Side-chain replacements in a nanobody against a nucleotidyltransferase domain protein

The target is a nucleotidyltransferase domain-containing protein from the DPANN group.

Target sequence: MNLDRNVDRLVNQLKRDKSVLAVYLFGSHGTRRETPLSDVDICVFTKTTTKSDILNIKSFGSDKFDISLFDTLPIYLKSEVFKGKPLFVRDRYFIAEKFAQSFRQYQDFKKYERGFWDAARKKALA

Starting nanobody, numbered sequentially along the chain: DVQLVESGGGLVQPGGSLRLSCAASESISSFDFMAWYRQGPGEQRELVAVISFDGTTVYADSVKGRFTISRDNAKNMVYLLMSNLRPEDTAVYYCNRLGRDPWGQGTQVTVSS

This is the structural model for those sequences.
């Protein structure tokens, strides 16, 4: 995958949507292939995450890019997004607040045993 | 691997002030966000303040108006100026790159009459 030119085009398309507050490049560095996130993944932050937002943003995806909205990600992937590369940030204050929220959620999740919460959350999102 | 070493904690009376420091082993100008956290006895670690490389800050409600986070990218330092300290601010304070493992040992702040 040629990331530089294709990523720039994708980011330019996404940032035209004023509801897009940030775009992060992240990827799974896990060596096992238990998740489909071994390739390049794009995370889009929006102020709200309606069904319309999800459909619109995911429409920019392709076989080269796996696009996810931040609020739809499982708790364990949210922390991985922040370790990734910011490609575009419109509102750093919003991003910092989202980190604070997800950090609290992840700490709570670790206390209640990850397997239970992951299974419950995956069923709720299916 | 970046090493982050916290210092500047101590015993202080209510209403007092402390300045915490975080020294990084390499340049922090490449880190978009740096943060201070704290963990009180028997409590969960909580986020206290966040600062971006361009100086944008976010504070927990419990410390807003009393604490100031800052960074000096040239010196590879992050600071937390704490004023008007209260007994509930007693905790081990940690500097971190937005929750990345591993965590440092932190610096103890104790606010006691």
């Amino acid at each position: 995958m040629n990331l530089d030119r294709n990523v720039d085009r994708l980011v330019n398309q996404l940032k035209r949507d004023k509801s897009v507050l940030a775009v992060y490049l992240f990827g799974s560095h896990g060596t096992r292939r238990e998740t489909p996130l071994s390739d390049v993944d794009i995370c889009v932050f929006t102020k709200t995450t309606t069904k319309s937002d999800i459909l619109n943003i995911k429409s920019f995806g392709s076989d080269k890019f796996d696009i996810s909205l931040f609020d739809t990600l499982p708790i364990y992937l949210k922390s991985e997004v922040f370790k990734g590369k910011p490609l575009f940030v419109r509102d750093r204050y919003f991003i910092a607040e989202k980190f604070a929220q997800s950090f609290r959620q992840y700490q709570d999740f670790k206390k209640y045993e990850r397997g239970f919460w992951d299974a419950a959350r995956k069923k709720a999102l299916a | 691997d970046v090493q982050l070493v916290e210092s500047g904690g101590g015993l202080v009376q209510p209403g007092g002030s402390l300045r915490l420091s975080c020294a990084a082993s390499e340049s922090i100008s490449s880190f978009d966000f740096m943060a201070w956290y704290r963990q009180g006895p028997g409590e969960q670690r909580e986020l206290v303040a966040v600062i971006s490389f361009d100086g944008t800050t976010v504070y927990a409600d419990s410390v807003k108006g009393r604490f100031t986070i800052s960074r000096d990218n040239a010196k590879n330092m992050v600071y937390l100026l704490m004023s008007n300290l209260r007994p509930e601010d007693t905790a081990v304070y940690y500097c971190n790159r937005l929750g990345r493992d591993p965590w440092g040992q932190g610096t103890q702040v104790t606010v006691s009459s």

All structures and binding outcomes here are computational estimates, and none has been measured.

The first variant carries S52H in the binder's CDR2. The starting design, our initial reference, cannot be placed reliably on the target, so S52 has no known partners. Predicted affinity falls. The variant has no reliable placement either, so contacts cannot explain the loss, and S52 stays.

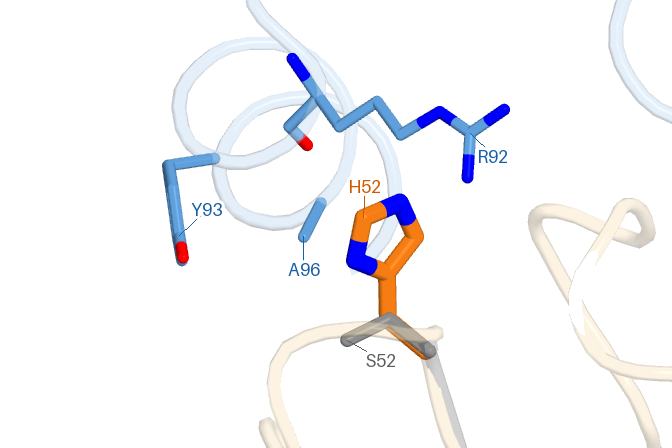
Binder S52H with target R92, Y93 and A96, showing the old side chain in gray, the new one in orange and target residues in blue. In every panel, a dashed line is a polar contact in that particular model; some don't hold up in repeat predictions, and the text doesn't count them.

G99R puts a long, positive side chain in CDR3, in place of a glycine with no assignable contacts. This variant is predicted to bind more weakly than the reference. Its position on the target remains uncertain, as does the reason, and the replacement is dropped.

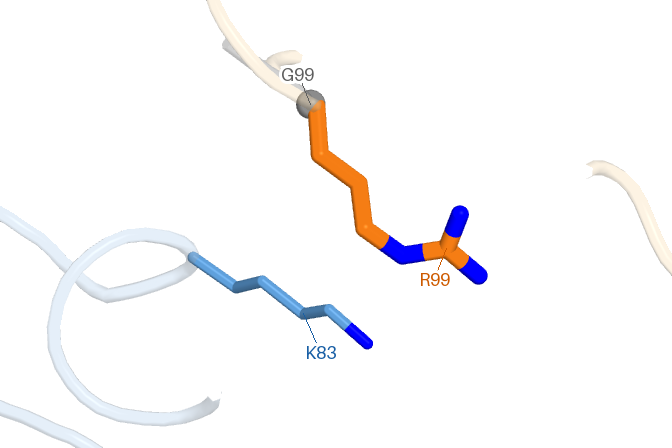
Binder G99R with target K83.

In CDR1, F33N exchanges an aromatic ring, whose partners are also unknown, for a small polar amide. The replacement is computed to be unfavorable. No dependable binding mode emerges, so lost hydrophobic surface is only a possible cause. F33 is retained.

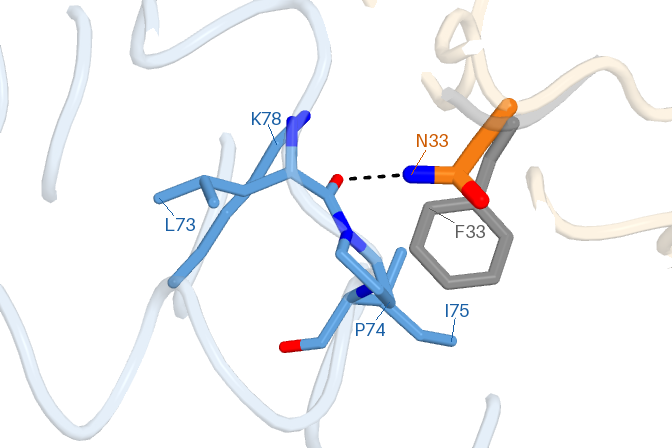
Binder F33N with target L73, P74, I75 and K78.

R100W replaces a CDR3 arginine, again without defined contacts, with tryptophan. It is predicted to stabilize the complex. The binder now adopts a credible pose, with W100 against target S79 and Y106. A broad, fairly rigid ring probably suits this uncharged patch better than a flexible cation does. This variant becomes the reference.

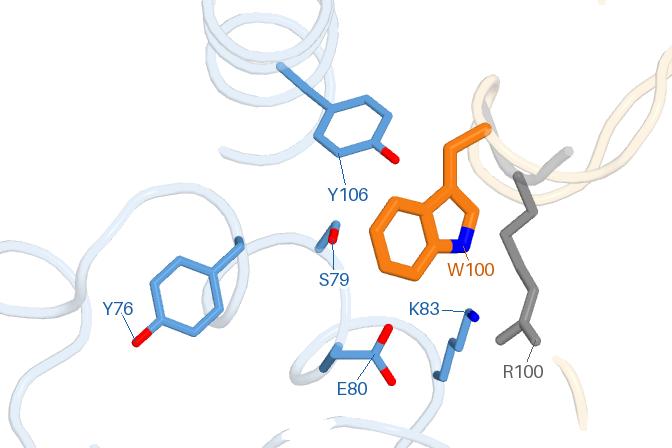
Binder R100W with target Y76, S79, E80, K83 and Y106.

T56E alters a CDR2 threonine that rests against target R92 and Y93. Predicted affinity falls sharply, and the binder loses its defined pose. Although glutamate could in principle pair with the arginine, the site may need threonine's compact, branched shape more than an added charge. The reference keeps T56.

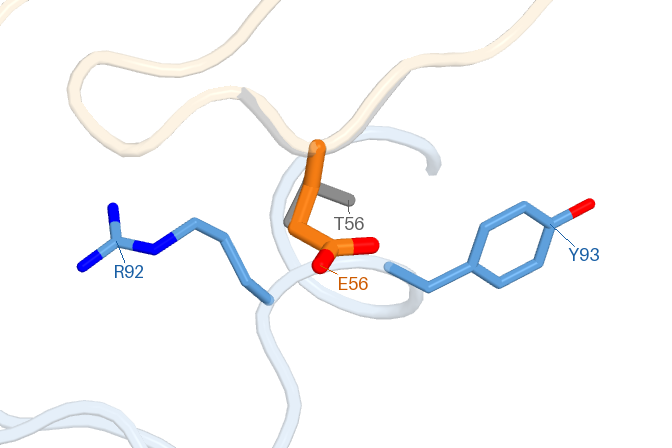
Binder T56E with target R92 and Y93.

Nearby in CDR2, V58A trims a valine that contacts target Y93, A96 and E97. The replacement is predicted to be strongly deleterious and is discarded. The variant cannot be placed with confidence, which suggests that alanine is too short to cover this stretch of target helix.

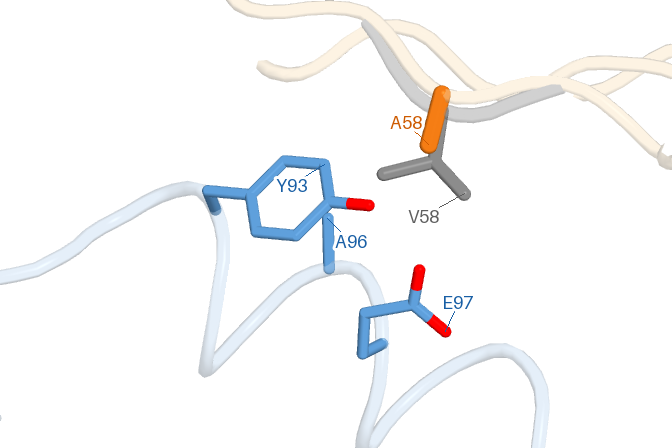
Binder V58A with target Y93, A96 and E97.

F33M changes the CDR1 phenylalanine, which in the present reference lies among target F82, I95, A96 and F99. The predicted effect is neutral. Methionine reaches the same residues except F82, so a large, flexible hydrophobic chain can apparently do most of the ring's work. With no clear gain, F33 stays.

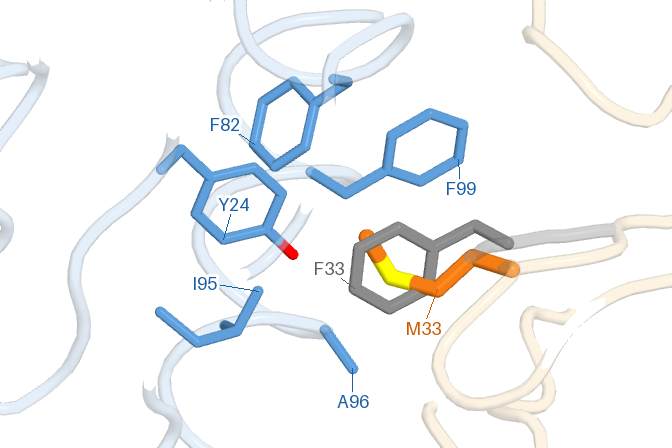
Binder F33M with target Y24, F82, I95, A96 and F99.

S52Y introduces a large ring where the CDR2 serine sits against target R92. This variant is predicted to bind far more weakly, and its placement becomes unreliable. Since histidine was also unfavorable, a likely reading is that the position has little room for bulk. Serine is retained.

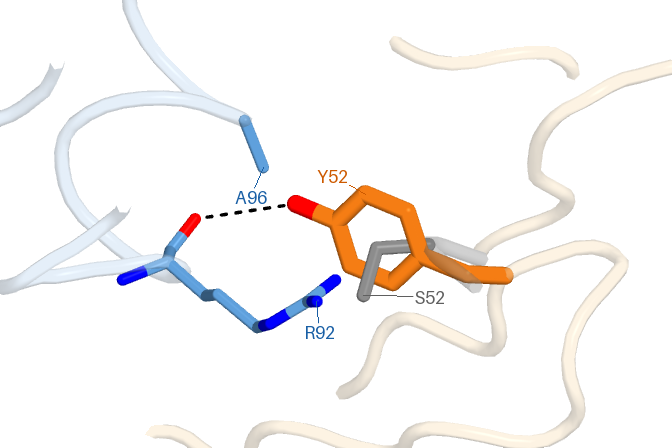
Binder S52Y with target R92 and A96.

In CDR3, D101P replaces an aspartate that only grazes target K83. It is predicted to destabilize the complex greatly and is not kept. No trustworthy pose remains, and so faint a contact does not explain so large a loss. Proline's backbone restriction or the missing negative charge could be responsible.

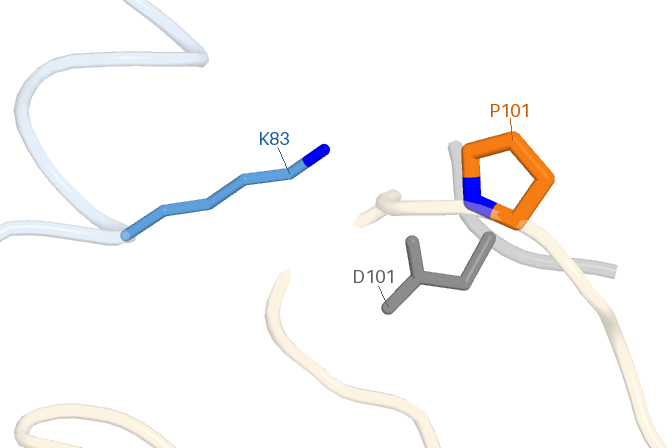
Binder D101P with target K83.

D54A removes a CDR2 carboxylate that lies against target R92 and forms a salt bridge with it. Predicted affinity is essentially unchanged. The binder settles into a different pose, with A54 touching target Y93. That rearrangement may offset the lost charge pair, so the result does not show that the bridge is idle in the original pose. D54 stays.

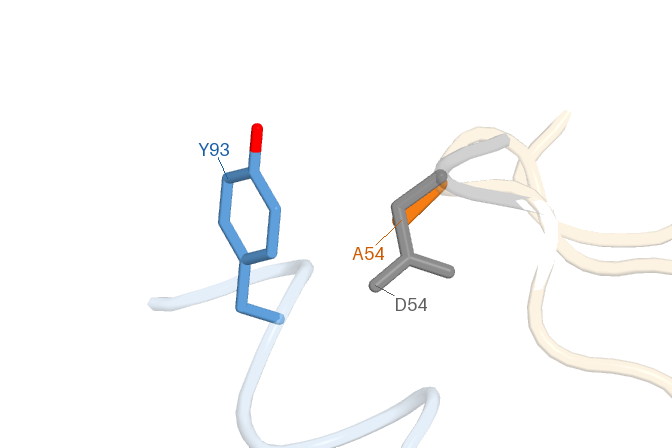
Binder D54A with target Y93.

D101S puts a small polar residue in place of the CDR3 aspartate that brushes target K83. This is computed to be highly unfavorable, and the variant has no well-defined pose. Serine lacks proline's backbone constraint, so the two results together point to the lost carboxylate, which may attract target K83 or help shape the loop. D101 is retained.

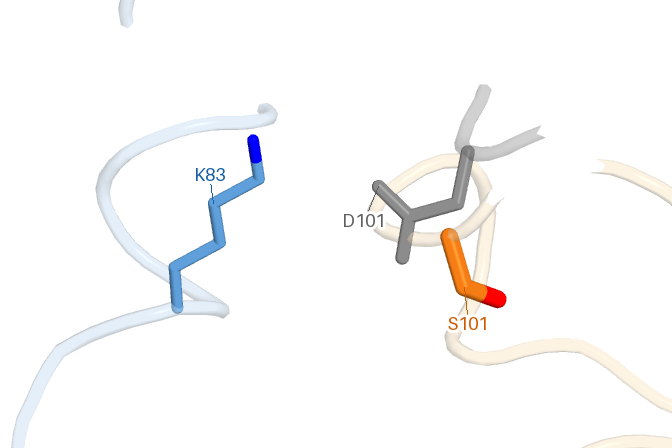
Binder D101S with target K83.

L98A shortens a CDR3 leucine in contact with target F82 and K83. Predicted affinity rises substantially. Alanine still touches both residues, and binder W100 gains a contact with target F99. The leucine may have been crowding the interface, so that a smaller residue lets the loop seat more closely. The reference now carries L98A and R100W.

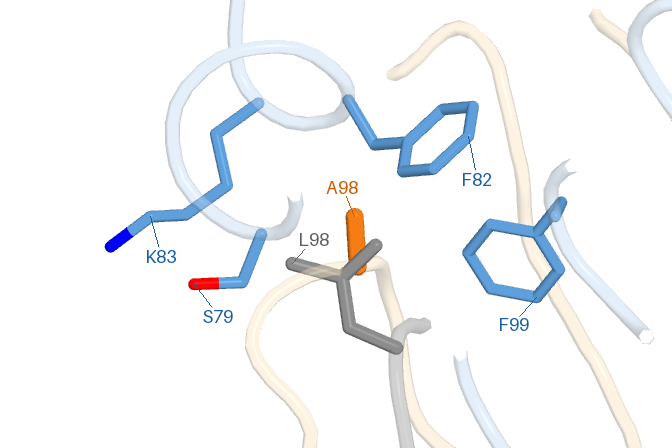
Binder L98A with target S79, F82, K83 and F99.

D32F replaces a CDR1 aspartate that hydrogen bonds to target Y24, rests on target P86 and forms a salt bridge with target R92. The variant is predicted to bind much more weakly. Phenylalanine keeps only the P86 contact, while binder V58 loses its packing with target Y93 and binder R97 its packing with target K83. The polar interactions probably help position the binder well beyond this one site, and D32 stays.

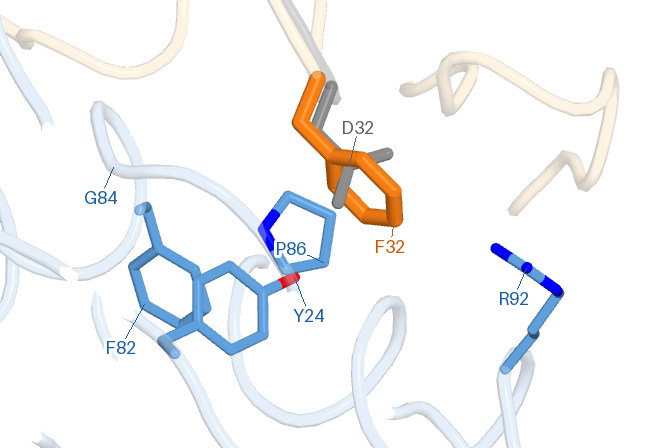
Binder D32F with target Y24, F82, G84, P86 and R92.

F33S places a short hydroxyl side chain where the CDR1 ring meets target F82, I95, A96 and F99. It is predicted to be severely deleterious and is set aside. The binder no longer has a dependable placement, plausibly because serine is too small and polar for this hydrophobic patch.

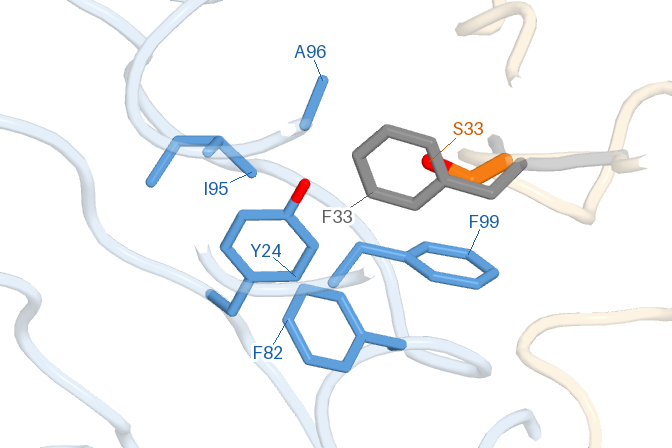
Binder F33S with target Y24, F82, I95, A96 and F99.

F33A offers the same target patch a nonpolar methyl group in place of the ring. Predicted affinity drops steeply, and again no pose can be trusted. Being nonpolar seems insufficient without size, since methionine is tolerated here while asparagine, serine and alanine are not. The reference keeps F33.

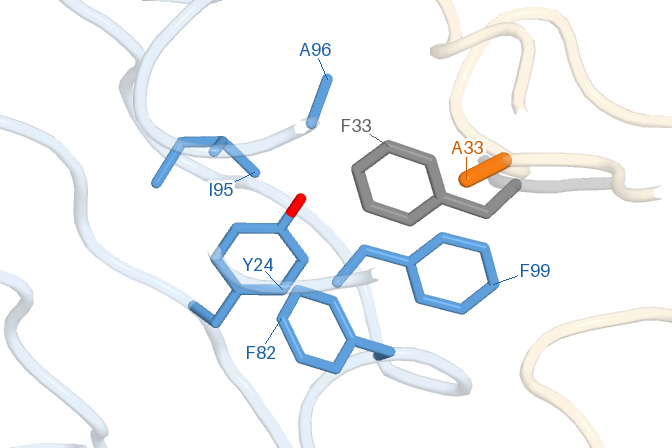
Binder F33A with target Y24, F82, I95, A96 and F99.

T57V swaps a hydroxyl for a methyl on a CDR2 residue in marginal contact with target Y93. The replacement is predicted to be neutral. Valine makes the same glancing contact, suggesting that this side chain contributes little to the interface. T57 remains.

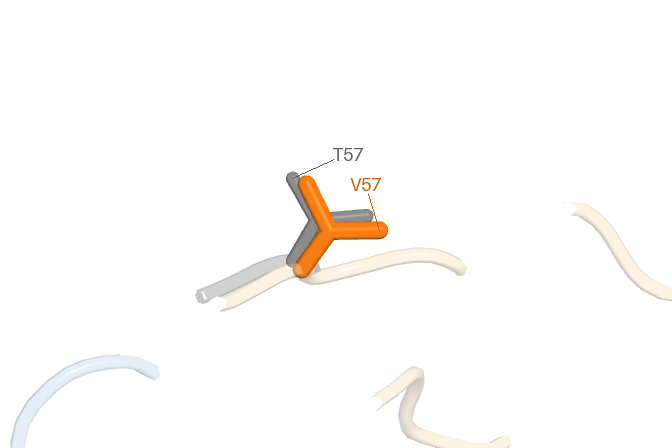
Binder T57V, with no target residue near enough to be drawn.

G99W adds an indole ring at the CDR3 glycine, which only skims target S79 and K83. The variant is predicted to bind more tightly and becomes the reference. Binder W99 nestles among target I75, K78, S79, F82, F99, S102, F103 and Y106. Its neighbors adjust: W100 gains a contact with target Y76 and trades its packing on target S79 for a backbone hydrogen bond to it, while A98 gains target S79 and loses target F82. Binder framework residue Q44 also loses contact with target Q107. The ring probably fills a largely hydrophobic hollow that glycine left empty. Arginine was unfavorable at this position, perhaps because of its charge, although it was tried before the other CDR3 replacements were present.

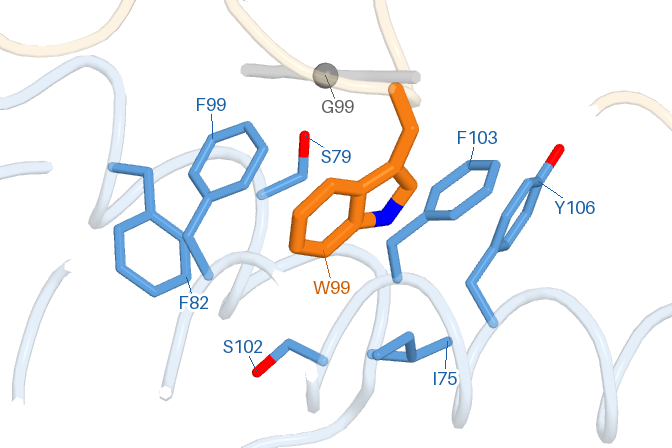
Binder G99W with target I75, S79, F82, F99, S102, F103 and Y106.

The best design overall combines L98A, G99W and R100W. It has a confidently modelled interface and is predicted to bind far more tightly than the starting nanobody.

Final sequence: DVQLVESGGGLVQPGGSLRLSCAASESISSFDFMAWYRQGPGEQRELVAVISFDGTTVYADSVKGRFTISRDNAKNMVYLLMSNLRPEDTAVYYCNRAWWDPWGQGTQVTVSS

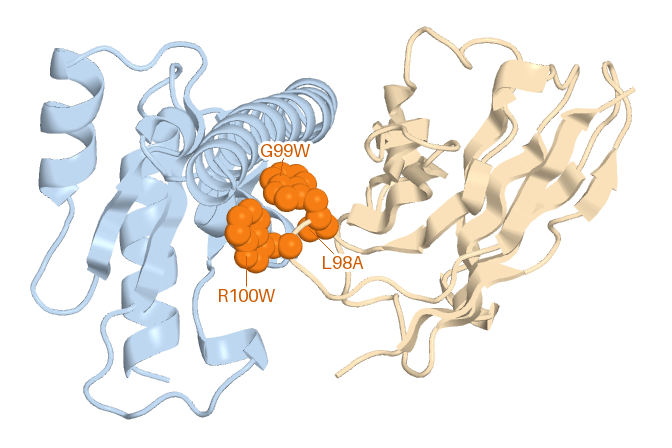
The whole final complex, with the target in pale blue, the binder in pale orange and the side chains that differ from the start as orange spheres.

Against this target, the predictions favor a CDR3 with a small residue at binder position 98 followed by two large aromatics. W99 occupies the hollow lined by target I75, F82, F99, F103 and Y106, and W100 lies against target I75, Y76 and Y106. Binder position 33 needs a large hydrophobic side chain, phenylalanine or methionine, for the patch around target I95, A96 and F99. Binder A35, Y37, L47 and V50 extend the modelled packing over target F99 and F103, though no variant tests them.

The predictions also favor keeping two binder aspartates: D32, which engages target Y24 and R92, and D101, which forms a salt bridge with target K83 in the final model despite lying near target E80. In CDR2 they favor a small serine at 52 and the branched T56 and V58 along the target helix from R92 to E97, while positions 54 and 57 each tolerate the one replacement tried. The changes to avoid in the binder are rings at 52, glutamate at 56, shrinking 33 or 58, removing the carboxylate at 32 or 101, and arginine at 99 or 100.